Substitutions in an antibody Fv modelled against a HicB-like antitoxin

The target is a HicB-like antitoxin domain-containing protein from Cyanophyceae.

Target sequence: MKTFTAIIERDSQTNLYVGYVPGFPGAHSQGETLDELQQNLREVIEMLLEDTEPIFETEFIGTQQIILHSA

Starting heavy and light chains, each numbered sequentially: VH: EVKLEESGGGLVQPGGSMKLSCAASGFSVSNAQMDWVRQSPEKGLEWVAEIKTKNGEIATNYAESVKGRFTISRDDSRSVVYLQMNNLKPEDTGIYYCTGATFMYWGQGTTLTVSS VL: DIVLTQSPASLAVSLGQRATISCRASESVKRSKHTRLNWFQQKAGQPPKFLIYAASKRQSGVPARFSGSGSGTDFSLIIHPVEEDDTAVYFCQQTKDTPITFGGGTKLEIK

Predicted starting complex, target first:
């Protein structure tokens, strides 16, 4: 089982979900729903892995909100 | 942001040699299939060569028309892909594009003219 | 080698209408479970821009008015509604087998 962490955003101009895998050139796609985006990302990742193998030099640990307060 | 920038094109006589470079930024060239594609009015878009890492090894393939004359290579530490072109022929004339991530990224192209 | 034949060679379409571009492959472009058929847009003086992969999937940032369809050997790129910015040459490409091959291109003009 291989897993990849995708960063998901919503494009404000097209109103589509967009996603990409950091460190994996070409591993990005879009979709009208999150399920569609996940399927599209899976497909493009599968196709890329037939061509080349990425080596990730960093490990994804998580996300954290940084709160700034007015001085 | 992904950027590919080709350089090294110019005018060369038949039988001559030229080396093209493609500087990549925003991604690691070792993690992607990189290709050279050329374009001319007579032949349109024509794939030239690929370089990729497969099964832990560098793998290359070439179009039949350039095999034995062209060599694709890369320098991972500099993020550069090269195309060494020897024994150039007039039919090699065209715009040479560097492409990355199986044709998803394209540079602006560099022009090679092979003429007397 | 897999030959890709595009038709028509050129077409003119009014703003807001539908443009349909055909690509026919000399043999199947399916490898494993994935159809290896891409579409590109090339505007004058620019490199090709990646639009569609796997025959029908839009690349990130490509608007929904571009769609692709087809399977096996017969494929279409559909642009609807056509906008003025769509004036370009459109190419199909197969990546199933080396040598990688492209269609001859279809020039789209907006009336």
């Amino acid at each position: 089982m291989k897993t990849f962490t995708a960063i998901i955003e919503r494009d404000s101009q097209t109103n589509l979900y967009v996603g990409y895998v950091p460190g994996f050139p070409g591993a990005h796609s879009q979709g009208e729903t999150l399920d569609e985006l996940q399927q599209n990302l899976r497909e493009v990742i599968e196709m890329l892995l037939e061509d080349t193998e990425p080596i990730f030099e960093t490990e994804f640990i998580g996300t954290q909100q940084i709160i700034l307060h007015s001085a | 942001e992904v950027k590919l920038e080709e350089s090294g094109g110019g005018l060369v006589q038949p039988g001559g040699s030229m080396k093209l470079s493609c500087a990549a930024s925003g991604f690691s060239v070792s993690n992607a299939q990189m290709d050279w594609v050329r374009q001319s009015p007579e032949k349109g878009l024509e794939w030239v060569a690929e370089i990729k890492t497969k099964n832990g090894e560098i793998a290359t393939n070439y179009a039949e028309s350039v095999k034995g004359r062209f060599t694709i290579s890369r320098d991972d530490s500099r993020s550069v892909v090269y195309l060494q072109m020897n024994n150039l022929k007039p039919e090699d004339t065209g715009i040479y594009y560097c492409t990355g991530a199986t044709f998803m990224y394209w540079g602006q192209g560099t022009t090679l003219t092979v003429s007397s | 080698d897999i030959v890709l034949t595009q038709s028509p060679a050129s077409l003119a379409v009014s703003l807001g209408q539908r443009a349909t571009i055909s690509c026919r492959a000399s043999e199947s472009v399916k490898r494993s479970k994935h159809t290896r058929l891409n579409w590109f847009q090339q505007k004058a003086g620019q490199p090709p821009k990646f639009l569609i992969y796997a025959a029908s999937k839009r690349q990130s940032g490509v608007p929904a008015r571009f769609s692709g369809s087809g399977s096996g050997t017969d494929f279409s790129l559909i642009i609807h509604p056509v906008e003025e910015d769509d004036t370009a040459v459109y190419f199909c490409q197969q990546t199933k087998d080396t040598p990688i091959t492209f269609g001859g291109g279809t020039k789209l003009e907006i009336k």

All structures and binding outcomes here come from prediction, and none has been measured.

Candidate 1. Note on heavy T53L, heavy A101L and light Q59Y: predicted binding goes down against the parent sequence, the best design so far. Heavy L53 in CDR-H2 rests against target E53 but lacks the threonine's backbone hydrogen bonds. Light Y59 in CDR-L2 trades a hydrogen bond to target H28 for one to the target G26 backbone. Heavy L101 in CDR-H3 still touches target P25, while heavy N31 and A32 lose it, perhaps crowded out by the leucine. The parent stays.

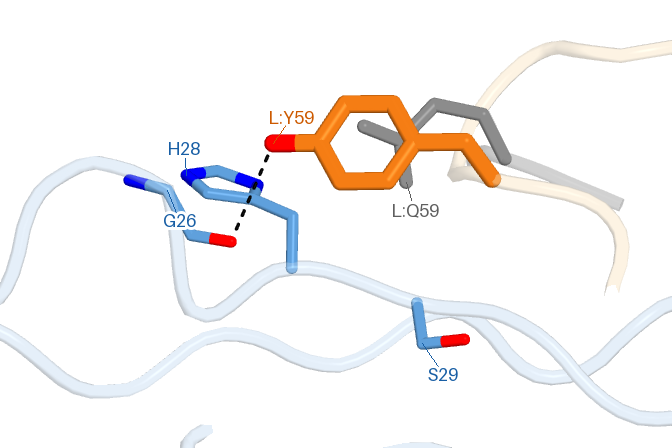
Light Q59Y with target G26, H28 and S29; close-ups show the old side chain in gray, the new one in orange and target residues in blue. Dashes in these pictures mark polar contacts in a single prediction; some don't hold up in repeat predictions, and the text doesn't count them.

Candidate 2. The heavy T102Y variant, modelled in complex with the target, is seemingly a weaker binder. This CDR-H3 threonine hydrogen-bonds to target D51, whereas tyrosine only lies against target L48 and D51. A bulky ring is probably a poor replacement for a small hydroxyl beside a carboxylate, and it is dropped.

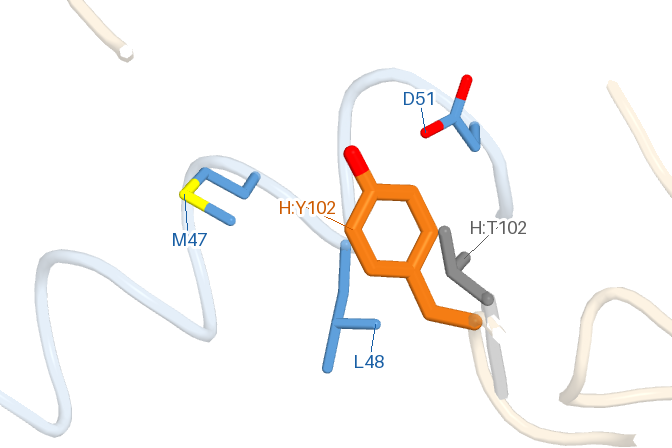
Heavy T102Y with target M47, L48 and D51.

Candidate 3. According to the prediction, the variant with heavy Y105A and light R36P binds far worse than the parent sequence. In the parent, heavy Y105 in CDR-H3 hydrogen-bonds to target H28 and the G26 backbone, and light R36 in CDR-L1 contacts target M47 and forms salt bridges with E50 and D51. Neither replacement can supply that polar chemistry, and proline may distort the loop. The variant cannot be placed reliably on the target, so its contacts are unknown. It is discarded.

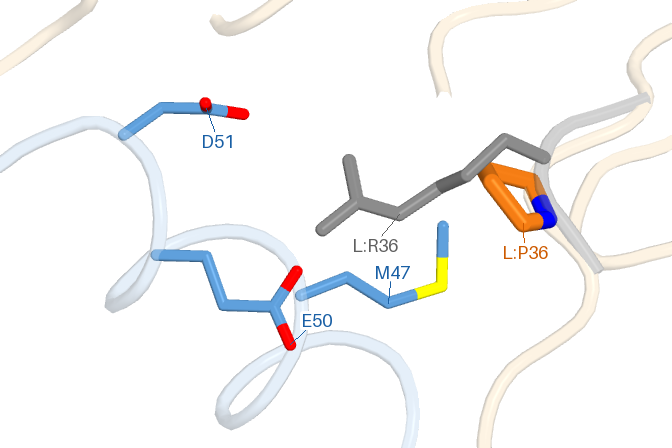
Light R36P with target M47, E50 and D51.

Candidate 4. Note on light Y53L and A54Y: predicted binding falls. Leucine at framework position 53 touches target V44 and M47 but has no hydroxyl to keep the hydrogen bond to target S29. Tyrosine at 54 in CDR-L2 leans on target M47, which alanine only grazes. The added nonpolar contact apparently fails to offset the changes around it, and the parent stands.

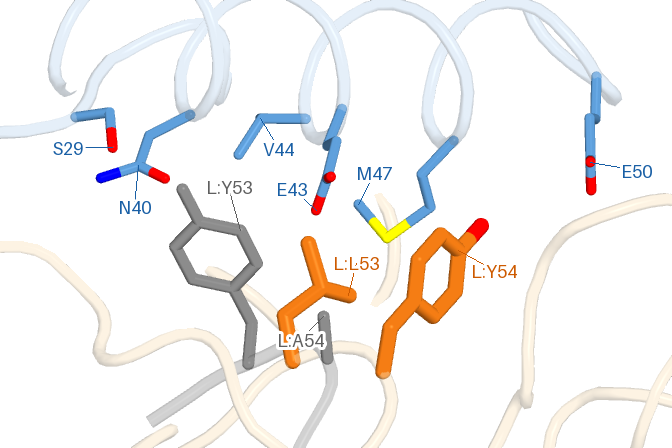
Light Y53L and A54Y with target S29, N40, E43, V44, M47 and E50.

Candidate 5. Modelled with the target, the variant carrying heavy Q33R and light S60T appears to be a stronger binder. Glutamine in CDR-H1 merely touches target D51; arginine adds a salt bridge, and heavy K52 gains one to the same aspartate. In CDR-L2, light T60 hydrogen-bonds to target H28, where serine bonds to the target S29 backbone. Charge pairing is a plausible cause, though the two substitutions are not separated. Both enter the parent sequence.

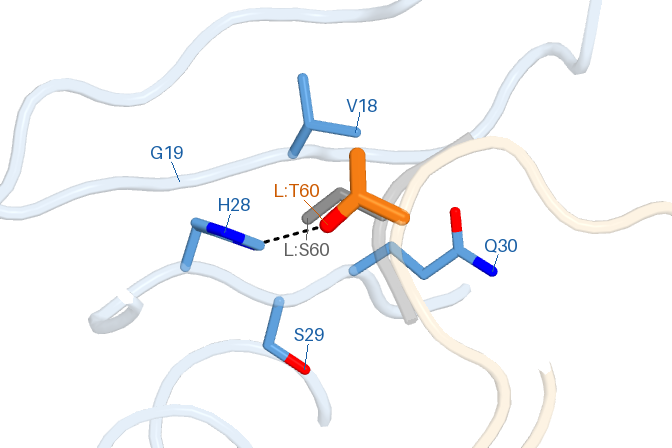
Light S60T with target V18, G19, H28, S29 and Q30.

Candidate 6. The prediction has heavy M104D binding better than the parent sequence. Methionine in CDR-H3 sits against target G26, while aspartate hydrogen-bonds to target H28, taking over from heavy Y105. A carboxylate is a good partner for histidine, which may explain the gain. Heavy D104 is carried forward.

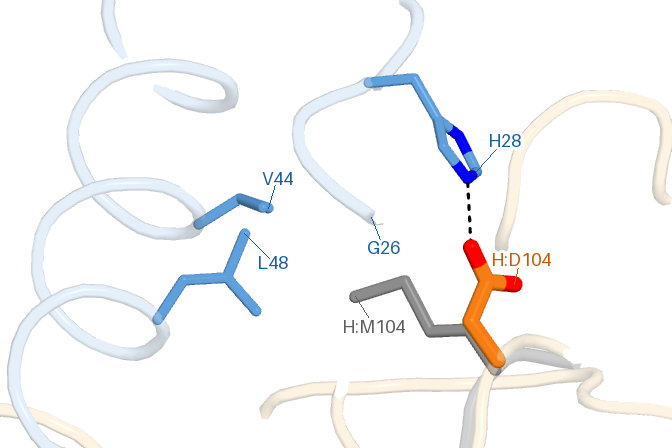
Heavy M104D with target G26, H28, V44 and L48.

Candidate 7. Note on heavy K54P, light H34F and light R58T: predicted binding goes up. Light F34 in CDR-L1 gives up histidine's hydrogen bond to target E46 and lies across E43, E46 and M47 on the target helix. Light T58 in CDR-L2 hydrogen-bonds to target Q30, which arginine only brushes. Heavy P54 makes little contact but may shape CDR-H2, since neighbouring heavy T53 now bonds to target T52 and the D51 backbone. Credit cannot be divided, and all three join the parent.

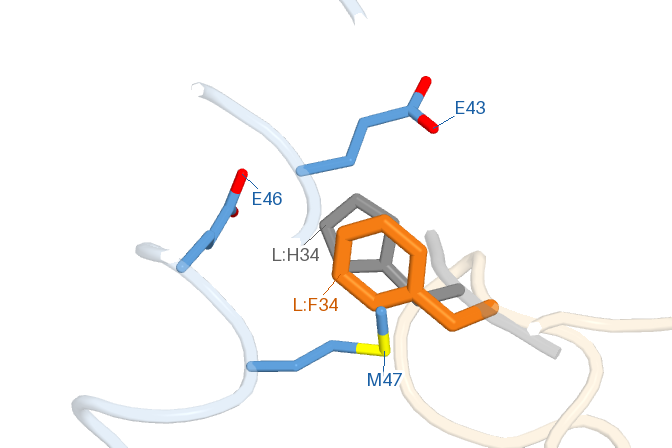
Light H34F with target E43, E46 and M47.

Candidate 8. The heavy S30H variant seems, in the modelled complex, about equal to the parent sequence. This CDR-H1 residue bonds to target T52 through its own backbone, so the bond can survive a change of side chain. Histidine adds contact with target I55 to no evident benefit, and serine stays.

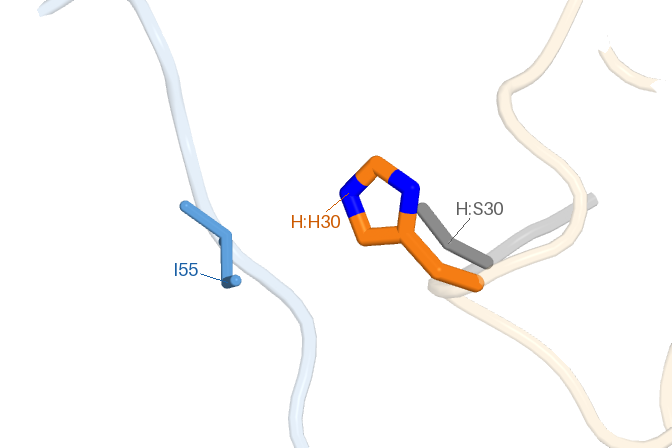
Heavy S30H with target I55.

Candidate 9. With light F34H and Q59N, the antibody is predicted to bind much like the parent sequence. The restored histidine covers the same helical patch and hydrogen-bonds to target E43 and E46. Light N59 keeps the backbone bond to target Q30. Either ring seems acceptable at light 34, suggesting that phenylalanine alone does not explain candidate 7. The parent is unchanged.

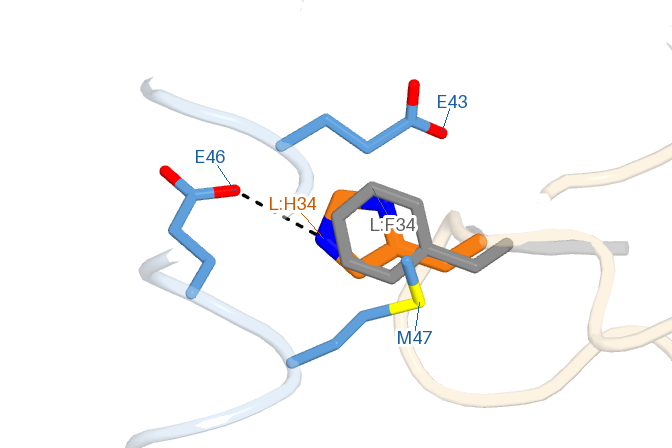
Light F34H with target E43, E46 and M47.

Candidate 10. Note on light R31N and K33Y: predicted binding drops. Both remove positive charge from CDR-L1. Light N31 reduces a salt bridge with target E50 to a hydrogen bond, and light Y33 loses the salt bridge with target E46 without finding a lasting contact. The acidic helix probably prefers basic partners, and the parent keeps them.

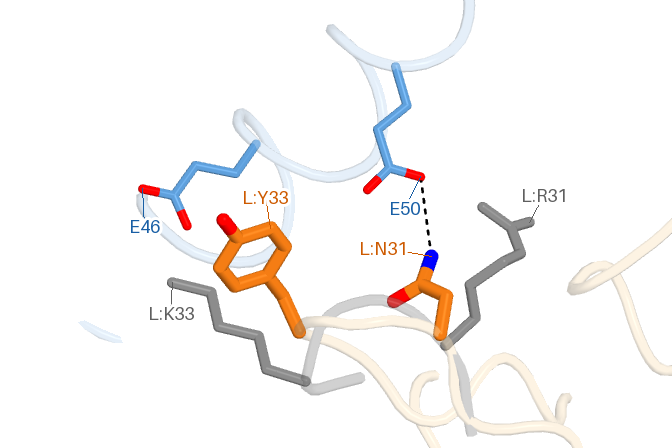
Light R31N and K33Y with target E46 and E50.

Candidate 11. In complex with the target, the modelled variant with heavy Y105H and light Y53R looks about as strong as the parent sequence. Heavy Y105 now only skims the target, so histidine's lack of contact may cost little. Light R53 still touches target V44 but loses S29 and M47, and light R31 loses its salt bridge. The contacts do not explain why these losses are tolerated. Neither substitution is kept.

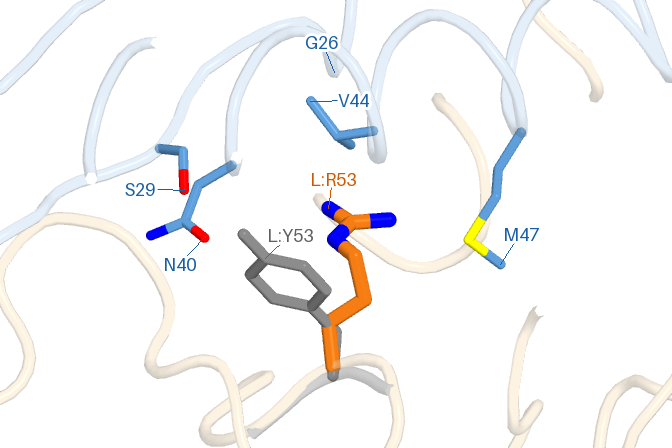
Light Y53R with target G26, S29, N40, V44 and M47.

Candidate 12. According to the prediction, combining heavy S28G, heavy S30Q and light R36L gives weaker binding than the parent sequence. In CDR-H1, heavy G28 loses a marginal contact with target P25, and heavy Q30 loses the backbone bond to target T52. Light L36 gives up the salt bridge with target E50 and scarcely reaches M47. Lost charge is a plausible contributor, as in candidate 3, though never isolated. The parent stays.

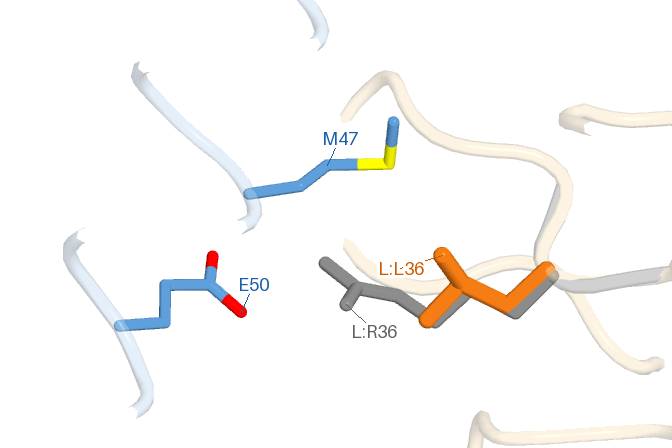
Light R36L with target M47 and E50.

Candidate 13. Note on heavy R33H: predicted binding goes down. Histidine still touches target D51 and hydrogen-bonds to it, but the salt bridge is gone, as are bonds from heavy S30 and T53 to target T52. This single substitution suggests that a long, reliably charged side chain suits D51 better than a shorter, mostly neutral one. Arginine is retained.

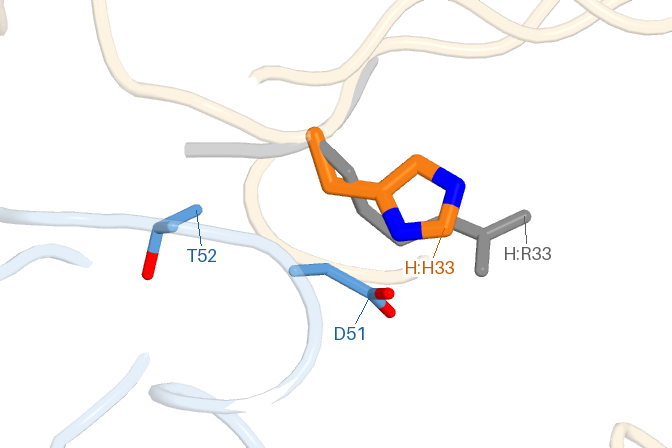
Heavy R33H with target D51 and T52.

Candidate 14. The variant with heavy R33A, K52R and T53V is seemingly a weaker binder when modelled with the target. Heavy A33 bonds to target T52 through its backbone but loses D51. Heavy R52 preserves lysine's salt bridge to that aspartate. Heavy V53 makes backbone bonds to target D51 and E53, yet lacks threonine's hydroxyl for target T52. Backbone bonds apparently do not replace the missing charge and hydroxyl, and the set is dropped.

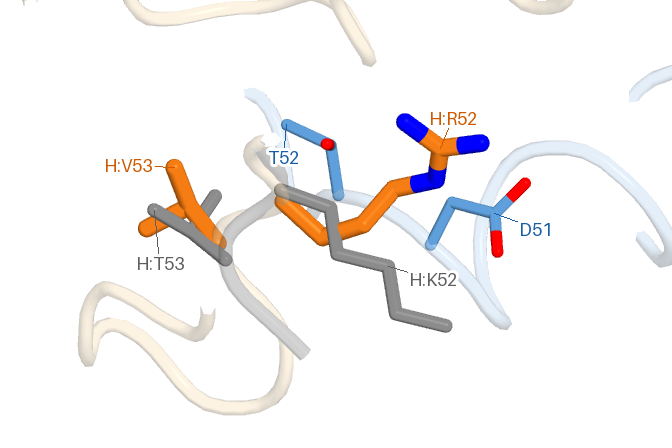
Heavy T53V and K52R with target D51 and T52.

Candidate 15. The prediction puts the variant with light S32F, T58S and T60V below the parent sequence in binding. Light F32 in CDR-L1, like serine, hardly meets target E50, and light S58 keeps the hydrogen bond to target Q30. Light V60 still sits against target V18 and H28 but loses the hydrogen bonds to target H28 and the S29 backbone. Valine has threonine's shape without its hydroxyl, making it the likeliest cause. The parent stands.

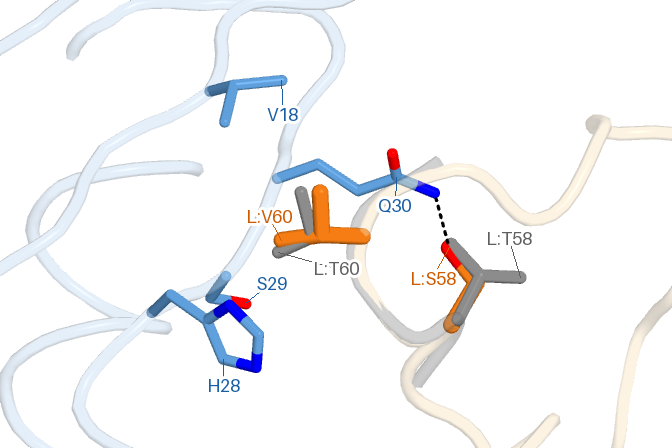
Light T60V and T58S with target V18, H28, S29 and Q30.

Candidate 16. Note on heavy K52D and D104Q: predicted binding declines. Heavy D52 replaces a salt bridge with a negative charge close to target D51. Heavy Q104 keeps a hydrogen bond to target H28 and adds one to the G26 backbone. Repulsion is the more obvious explanation, although losing the charge at heavy 104 may also matter. Neither is adopted.

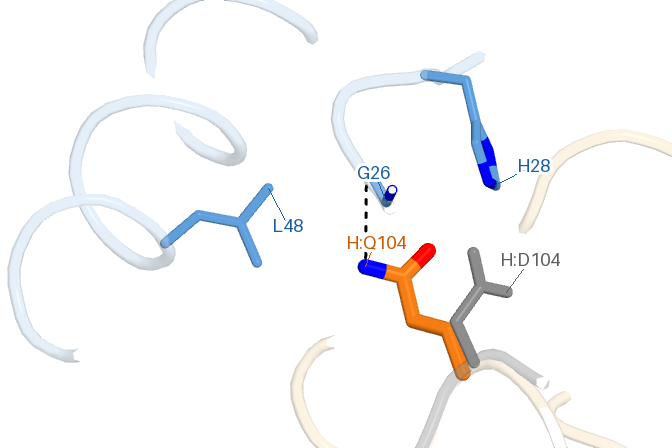
Heavy D104Q with target G26, H28 and L48.

Candidate 17. Modelled in complex, the variant with heavy S30T and R33Y appears to be a far weaker binder. Heavy T30 loses its hold on target T52, and heavy Y33 touches target D51 without a salt bridge. Heavy K52 also stops packing against that aspartate, and heavy T53 loses its bonds to target D51 and T52. A bulky neutral ring may unsettle this whole cluster, though the threonine could contribute. The parent is kept.

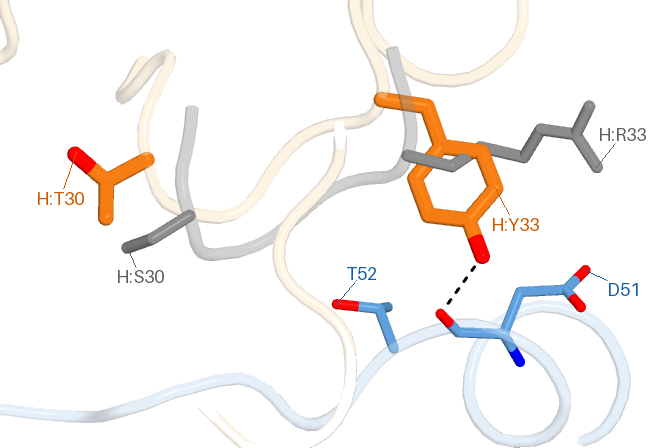
Heavy R33Y and S30T with target D51 and T52.

Candidate 18. According to the prediction, heavy N31S binds about as well as the parent sequence. Serine in CDR-H1 keeps contact with target P25 and P54 and the hydrogen bond to the I55 backbone, losing the one to the target G23 backbone. That bond seems dispensable, or is offset as heavy Y105 regains contact with target P25 and G26. Asparagine stays.

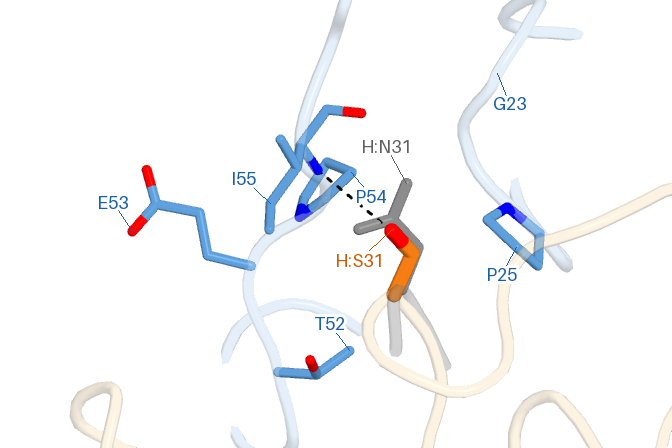
Heavy N31S with target G23, P25, T52, E53, P54 and I55.

The best design overall is candidate 7, carrying heavy Q33R, K54P and M104D with light H34F, R58T and S60T. Its interface is modelled with confidence, and it is predicted to bind far better than the starting antibody.

Final sequences: VH: EVKLEESGGGLVQPGGSMKLSCAASGFSVSNARMDWVRQSPEKGLEWVAEIKTPNGEIATNYAESVKGRFTISRDDSRSVVYLQMNNLKPEDTGIYYCTGATFDYWGQGTTLTVSS VL: DIVLTQSPASLAVSLGQRATISCRASESVKRSKFTRLNWFQQKAGQPPKFLIYAASKTQTGVPARFSGSGSGTDFSLIIHPVEEDDTAVYFCQQTKDTPITFGGGTKLEIK

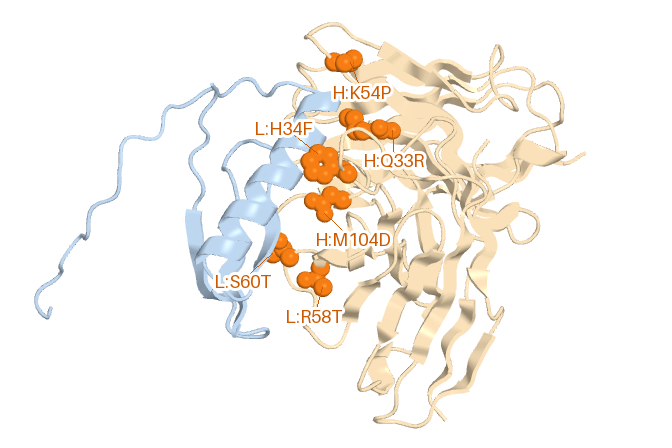
The final complex, with the target in pale blue, the binder in pale orange and side chains that differ from the start as orange spheres.

The predictions favor positive charge facing the target's acidic helix: heavy R33 and K52 at target D51, light R31 and R36 at target E50, and light K33 at target E46. Heavy R33 has the most direct support. Beside these charges, a ring at light 34, phenylalanine or histidine, covers target E43, E46 and M47.

Along the target's H28 to Q30 strand, the predictions favor short hydrogen-bonding side chains: aspartate at heavy 104 and threonine at light 60 for target H28, and a hydroxyl at light 58 for target Q30. In the target's loops, heavy T53 supplies a hydroxyl to target T52, while heavy F27, N31, A32 and A101 surround target P25. Serine also serves at heavy 31.

They disfavor removing the basic residues, placing an acid or a bulky neutral ring beside target D51, and trading hydrogen-bonding hydroxyls for nonpolar side chains. Many of these changes appear only in combination, so the overall pattern is firmer than the case for any one position.